# Side-chain swaps in a minibinder against an antirestriction protein

The binder, a helical miniprotein of 81 residues, covered a largely helical surface of an antirestriction protein from Enterobacterales, together with neighbouring strand and loop residues. This surface mixed aliphatic and aromatic side chains with charged ones. All structures and binding effects described here were computed, and would need to be confirmed by experiment.

Target sequence: MSFEPTIPAITAADVKARARMKFLPTLFGSAYLRGESAVYSLAQYYSEDYQGGSWRFAELSCGGGFMYPDGDGFYQVDVQGNGFSGRMSAEVFGMFITSMALNRLSWQAYEAGEQARAKNRHVLYDNQQALCDKLIRHQEFLKAYADQHPESHQFYRAID

Starting binder sequence: MTKEEKMEKEIKEAVDSEHGMRYLVERIKLLKKKFPNATKEDAKRVIRKKLIMFFGMGNIDDKIVEYAINRAWKKYLKEEN

Backbone model:
Amino acid sequence: MSFEPTIPAITAADVKARARMKFLPTLFGSAYLRGESAVYSLAQYYSEDYQGGSWRFAELSCGGGFMYPDGDGFYQVDVQGNGFSGRMSAEVFGMFITSMALNRLSWQAYEAGEQARAKNRHVLYDNQQALCDKLIRHQEFLKAYADQHPESHQFYRAID
Amino acid sequence: MTKEEKMEKEIKEAVDSEHGMRYLVERIKLLKKKFPNATKEDAKRVIRKKLIMFFGMGNIDDKIVEYAINRAWKKYLKEEN
């Protein structure tokens, strides 16, 4: 055990206010306006406790990151499709919501790419394929961070 | 410098940054795509909301919002030509 290579712990760093507009393209790529909008709509959809307000941003040491509501609140989360019902800290709620937004955007990029391929628009196809790959990687980075989080079980039950 | 003055300086710096300005212009383009008759005043309301969301301020001086919209709207118009 002590001689086995270890993967460094993933850290989350607060994105300073002055850098937050720049962070959105870093997180969501070219789809960042839709990504921001998806975060807000998914937050409202999955939690009656979400009533708007400002958001904080976290950048992960492995890449990507997440958005989460500012403040110390807890959020009741209900996911009808898989039956999850539970309370999350603002941080894990944001991780869950960001994961769902990344997933939605990745499917949108995949579908846009397939439409472009069908119309022989190879540059658009390549761009959408690259976007889809980036969004999938950011989902995996977020899951890796969630693996080490005390609320990991809530996160994984919710995204299941 | 007060906390408010420092935060307002940070907002101006973000607005003047390449990525900050790009974000604001793209928000204006999206607004105009959804509402072709949207005015500069409508865009100002959108930008005020976004600045509040990003900087966590409950009340932003109108001069700072005007700073942002004047620059973003000018750049938006140049890109539409």

The target's helices contributed A17, R18, R20, M21, K22, L24, P25, Y32, L33, E36 and Y40 to the site, and its strands added W55, F57 and M67. Each mutant was made from the running best, initially the starting binder, and compared with it. All swaps were in the binder.

## F54Y

The F54Y mutant was predicted to engage the target less strongly than the starting binder did. On helix 3, F54 had rested against target R20, M21, L24 and F57, its backbone hydrogen-bonded to R20. Tyrosine gave no reliable pose, perhaps because this largely nonpolar pocket accommodated a hydroxyl poorly.

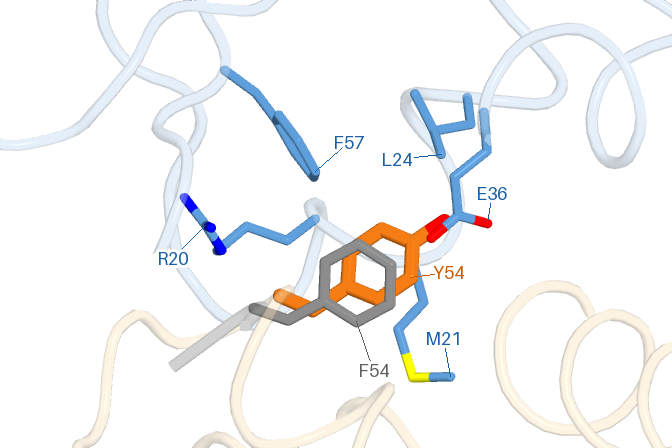
F54Y, with the old side chain in gray, the new one in orange, and target R20, M21, L24, E36 and F57 in blue. Throughout, dashed lines are the polar contacts of just the one model drawn; the text counts only contacts that most of the models share.

## M53R+D61L

M53R+D61L was computed to be a better binder and became the running best. On helix 3, arginine kept methionine's contact with target Y40, and a backbone-to-backbone hydrogen bond with target W55 appeared. Position 61, on helix 4, had no lasting target contact before or after. The new bond may have helped, but neither swap was isolated.

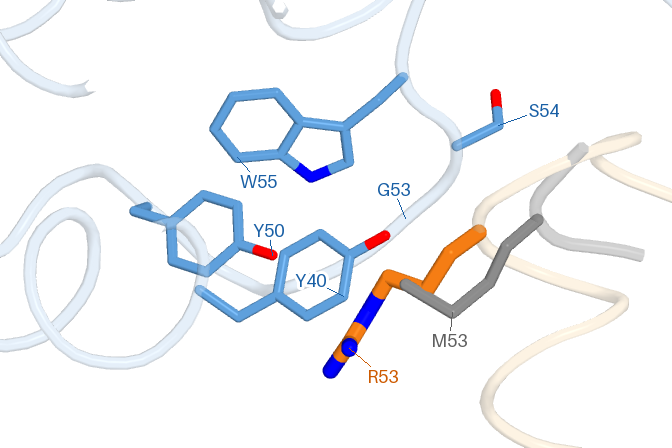
M53R beside target Y40, Y50, G53, S54 and W55.

## H19Y

Relative to the running best, H19Y strengthened the predicted association and was carried forward. Histidine on helix 2 had touched target K22, whereas tyrosine also reached P25. Aromatic rings sit well against proline, which may have outweighed the loss of a salt bridge between binder E13 and target R18.

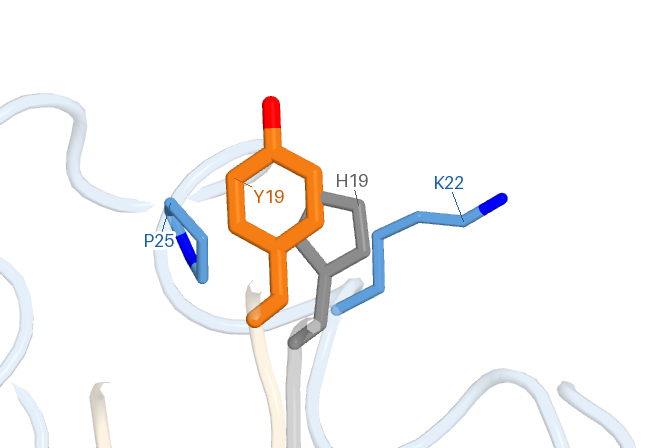
H19Y beside target K22 and P25.

## F54R+F55V

The F54R+F55V mutant was predicted to engage the target far less strongly than the running best did, and could not be placed reliably. On helix 3, F54 had filled its pocket while F55 covered target A17 and M21. Burying a charge, shrinking a hydrophobic side chain, or both could have been responsible.

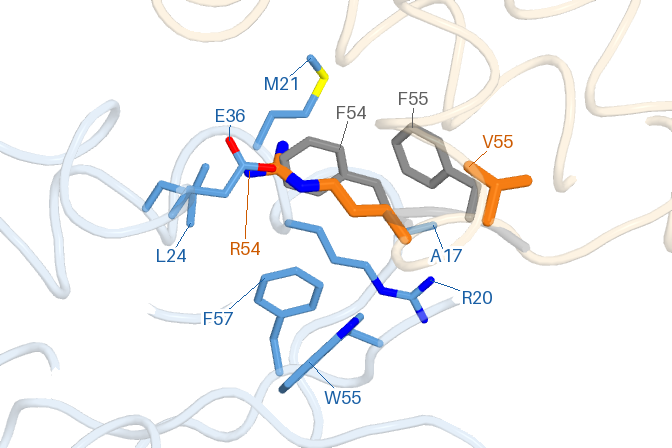
F54R+F55V laid onto the earlier pose, near target A17, R20, M21, L24 and F57.

## E10L+R53M

E10L+R53M was modelled as a worse binder. On helix 1, leucine replaced glutamate's salt bridge to target R18 with simple packing, while methionine kept arginine's contacts with target Y40 and W55. The lost charge pair may have mattered, although binder E13 and K50 gained salt bridges to target R18 and E36, respectively.

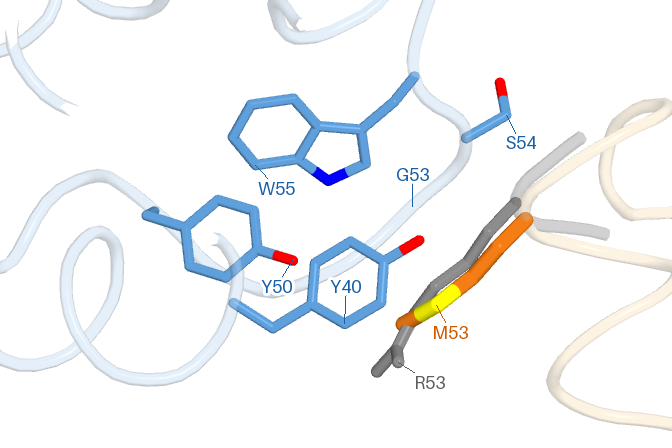
R53M near target Y40, Y50, G53, S54 and W55.

## K34Q

K34Q strengthened the computed association and was retained. Neither lysine nor glutamine at this helix 2 position touched the target consistently, so the contacts did not explain the gain.

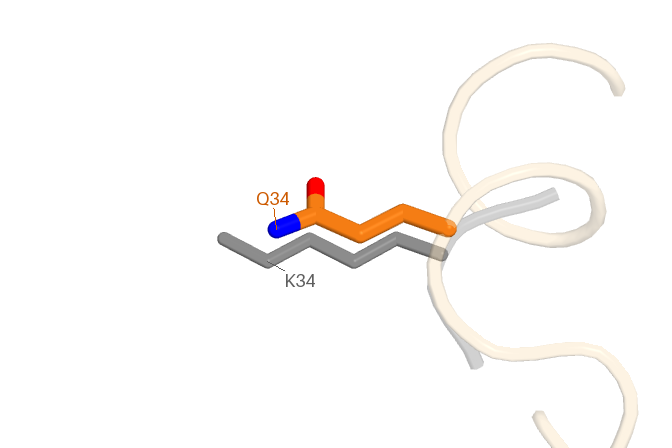
K34Q, with no target residue close enough to draw.

## E13D+Y23L

The E13D+Y23L mutant was expected to engage the target far less strongly than the running best did, and its pose was uncertain. E13 on helix 1 had only grazed target R18. Y23 on helix 2 had lain against target M21, L24, Y32, L33 and E36, hydrogen-bonding to the last. Losing that ring and hydroxyl seemed the likelier cause, though the swaps were not separated.

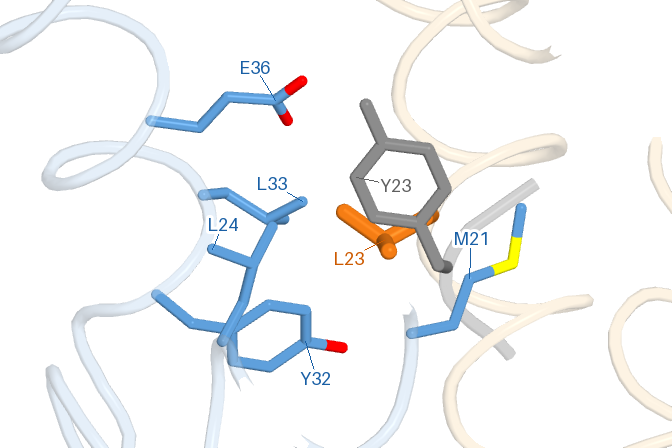
Y23L among target M21, L24, Y32, L33 and E36.

## R27H

R27H was predicted to be a roughly neutral change and was not adopted. Arginine on helix 2 had touched target L33, hydrogen-bonded to its backbone and to S37, and formed a salt bridge with E36. Histidine kept the L33 packing and hydrogen-bonded to E36, which apparently sufficed.

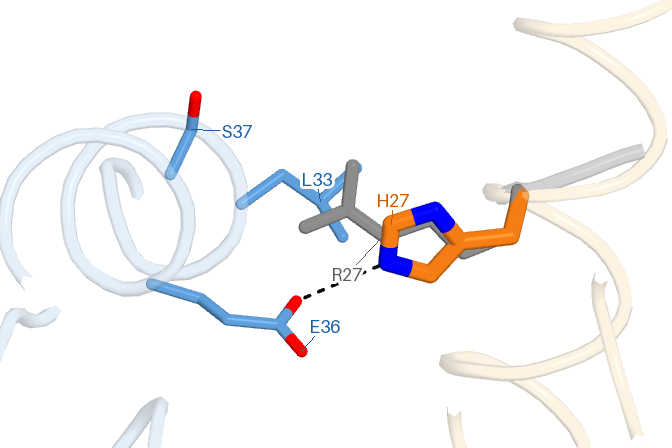
R27H beside target L33, E36 and S37.

## E26I+F54N

E26I+F54N greatly weakened the modelled association, leaving no dependable pose. E26 on helix 2 had leaned on target L33. The small, polar asparagine was probably a poor replacement for F54 in its hydrophobic pocket, although E26I may also have contributed.

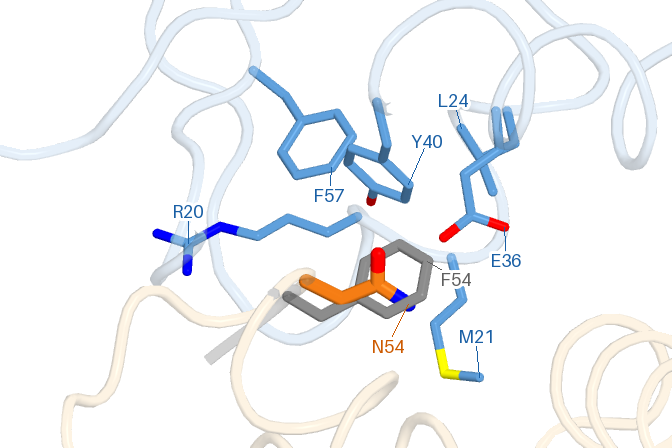
F54N laid onto the earlier pose, near target R20, M21, L24 and F57.

## L30R+K50E

The L30R+K50E mutant was predicted to bind far less strongly than the running best, and its placement was unresolved. L30 on helix 2 had only brushed target L33, as K50 on helix 3 had brushed target E36 and Y40. Such light contacts explained little, but the new glutamate may have been repelled by target E36.

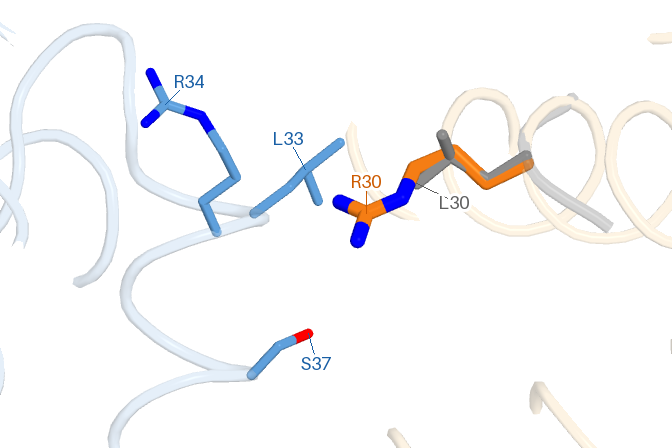
L30R laid onto the earlier pose, near target L33, R34 and S37.

## I11L+Y23R

I11L+Y23R was computed to be a much worse binder, with no trustworthy pose. I11 on helix 1 had made no persistent target contact. Arginine could in principle pair with target E36, but it probably could not reproduce the packing of the Y23 ring. An effect of I11L on the binder's fold also remained possible.

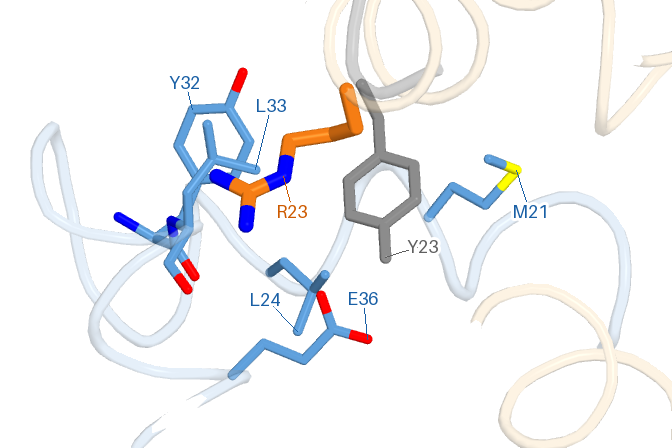
Y23R laid onto the earlier pose, among target M21, L24, Y32, L33 and E36.

## E10Q+F54W

Relative to the running best, E10Q+F54W sharply weakened the predicted association, and no clear binding mode emerged. E10 had lain against target R18, and glutamine removed its complementary charge. Tryptophan kept position 54 aromatic but may have been too bulky for the pocket.

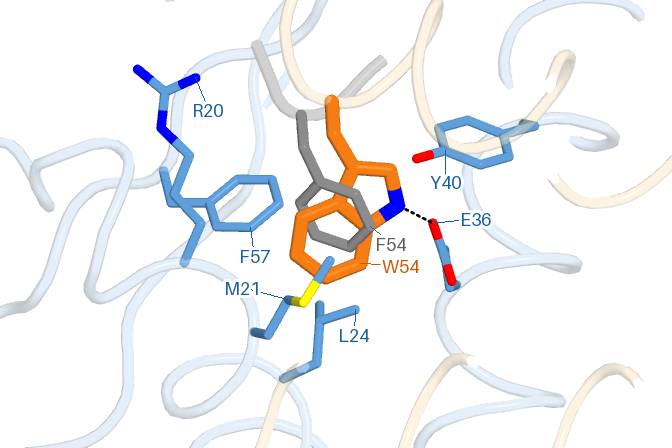
F54W among target R20, M21, L24, E36, Y40 and F57.

## M7Y

The M7Y mutant was predicted to engage the target more strongly and became the running best. Methionine on helix 1 had scarcely reached target A17. Tyrosine settled against A17 and hydrogen-bonded to target R20, suggesting that both ring and hydroxyl were useful. Binder E13 also regained its salt bridge with target R18.

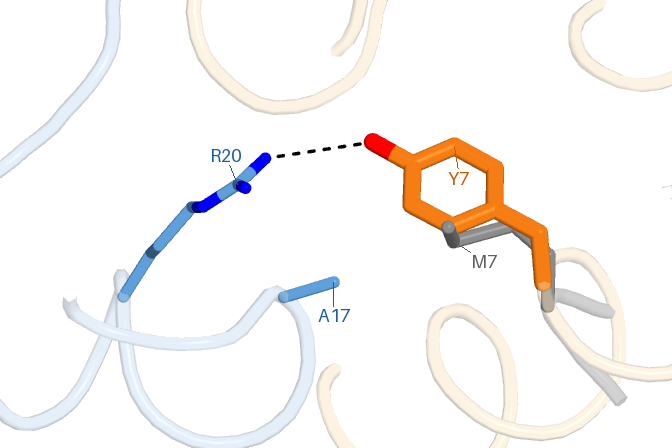
M7Y beside target A17 and R20.

## R27Y+R53M

R27Y+R53M was modelled as a poorer binder. Tyrosine still touched target L33, but traded the E36 salt bridge for a hydrogen bond and lost the bonds to S37 and the L33 backbone. Methionine gave up a hydrogen bond to the backbone of target G53 while adding packing against W55 and F57. Elsewhere, binder K50 gained a salt bridge to target E36, and binder Y23 left target Y32. The polar losses may have outweighed the gains.

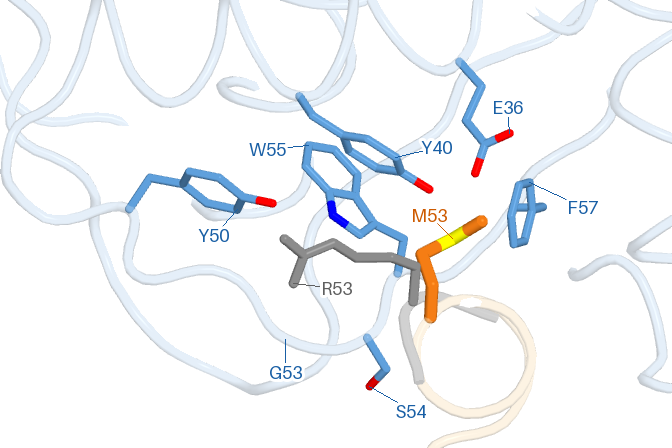
R53M near target E36, Y40, G53, W55 and F57.

## F55V

F55V greatly weakened the computed association and left the pose undetermined. Valine, short and less suited to helices, probably could not cover target A17 and M21 as phenylalanine had. This swap was therefore damaging even without F54R.

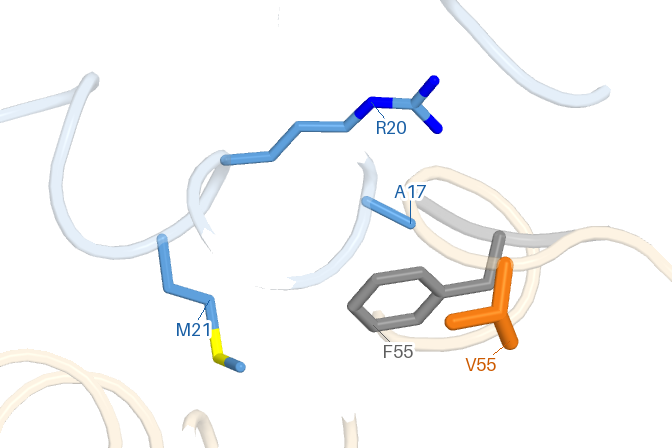
F55V beside target A17, R20 and M21.

## Y19H+R53F

The Y19H+R53F mutant was predicted to engage the target more strongly than the running best did, and replaced it. Y19 had by then touched only target K22; histidine also reached M21, P25 and Y32 and hydrogen-bonded to the M21 backbone. F53 lost arginine's bond to target G53, kept the Y40 contact and W55 backbone bond, and added packing against E36, W55 and F57.

Binder K50 gained a salt bridge to target E36, and binder F55 reached target R20, while binder Y23 and R27 lost their contacts with target Y32 and L33, respectively. Broader packing plausibly explained the improvement, but neither swap could be credited alone.

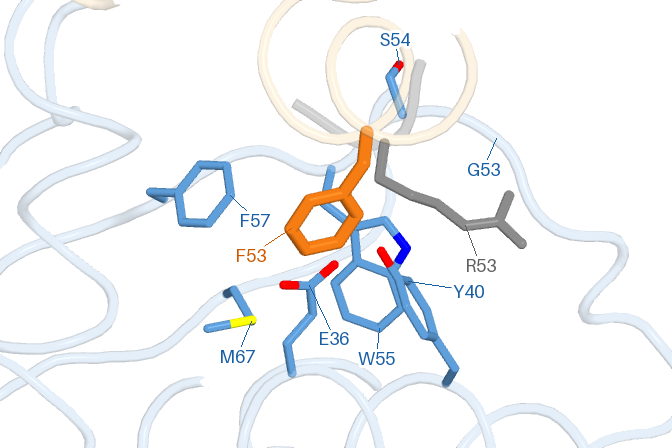
R53F among target E36, Y40, W55, F57 and M67.

## I69A

I69A was computed to be a far worse binder. Position 69, on helix 4, had no lasting target contact with either side chain. Binder H19 nevertheless lost its contacts with target M21 and Y32, while binder Y23 gained target Y32 and binder F53 gained target M67. Trimming isoleucine may have loosened the binder's own core, an indirect effect that the contacts could not establish.

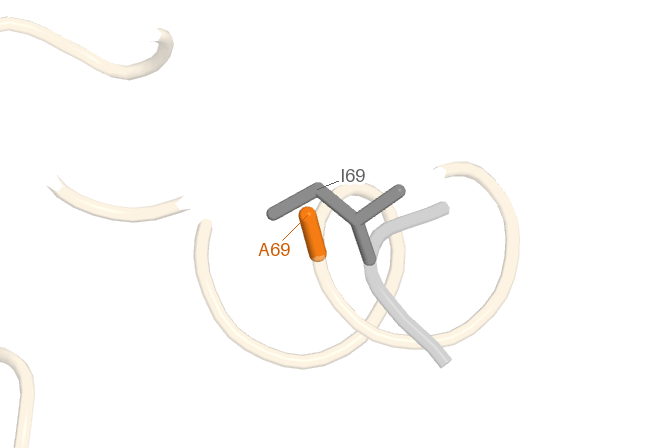
I69A, with no target residue near enough to draw.

## The resulting design

The best design overall was the Y19H+R53F mutant, which was predicted to bind far better than the starting binder. Its net changes were M7Y+K34Q+M53F+D61L, position 19 having returned to histidine.

Final binder sequence: MTKEEKYEKEIKEAVDSEHGMRYLVERIKLLKKQFPNATKEDAKRVIRKKLIFFFGMGNILDKIVEYAINRAWKKYLKEEN

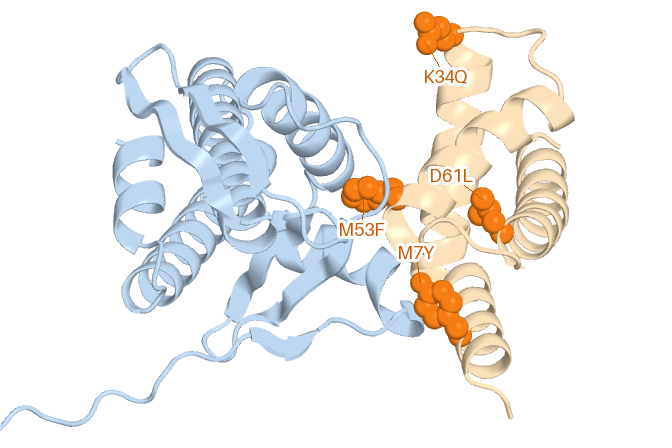
The final complex, with the target in pale blue, the binder in pale orange, and side chains that differ from the start as orange spheres.

The predictions favored an aromatic centre around target M21, formed by binder Y23, F54 and F55. Around it, they favored tyrosine at binder position 7, reaching target A17 and R20, and the combination of binder H19 near target P25 with binder F53 against target Y40, W55 and F57. Complementary charges completed the interface: binder E10 and E13 faced target R18, and binder R27 and K50 faced target E36, with histidine tolerated at position 27.

The predictions argued against replacing F54, even with tyrosine, and against shrinking F55. Replacing Y23 or placing an acid at binder position 50 also appeared unfavorable, although that evidence came only from paired swaps. Away from the interface, they favored glutamine over lysine at binder position 34, and a bulky isoleucine over alanine at position 69.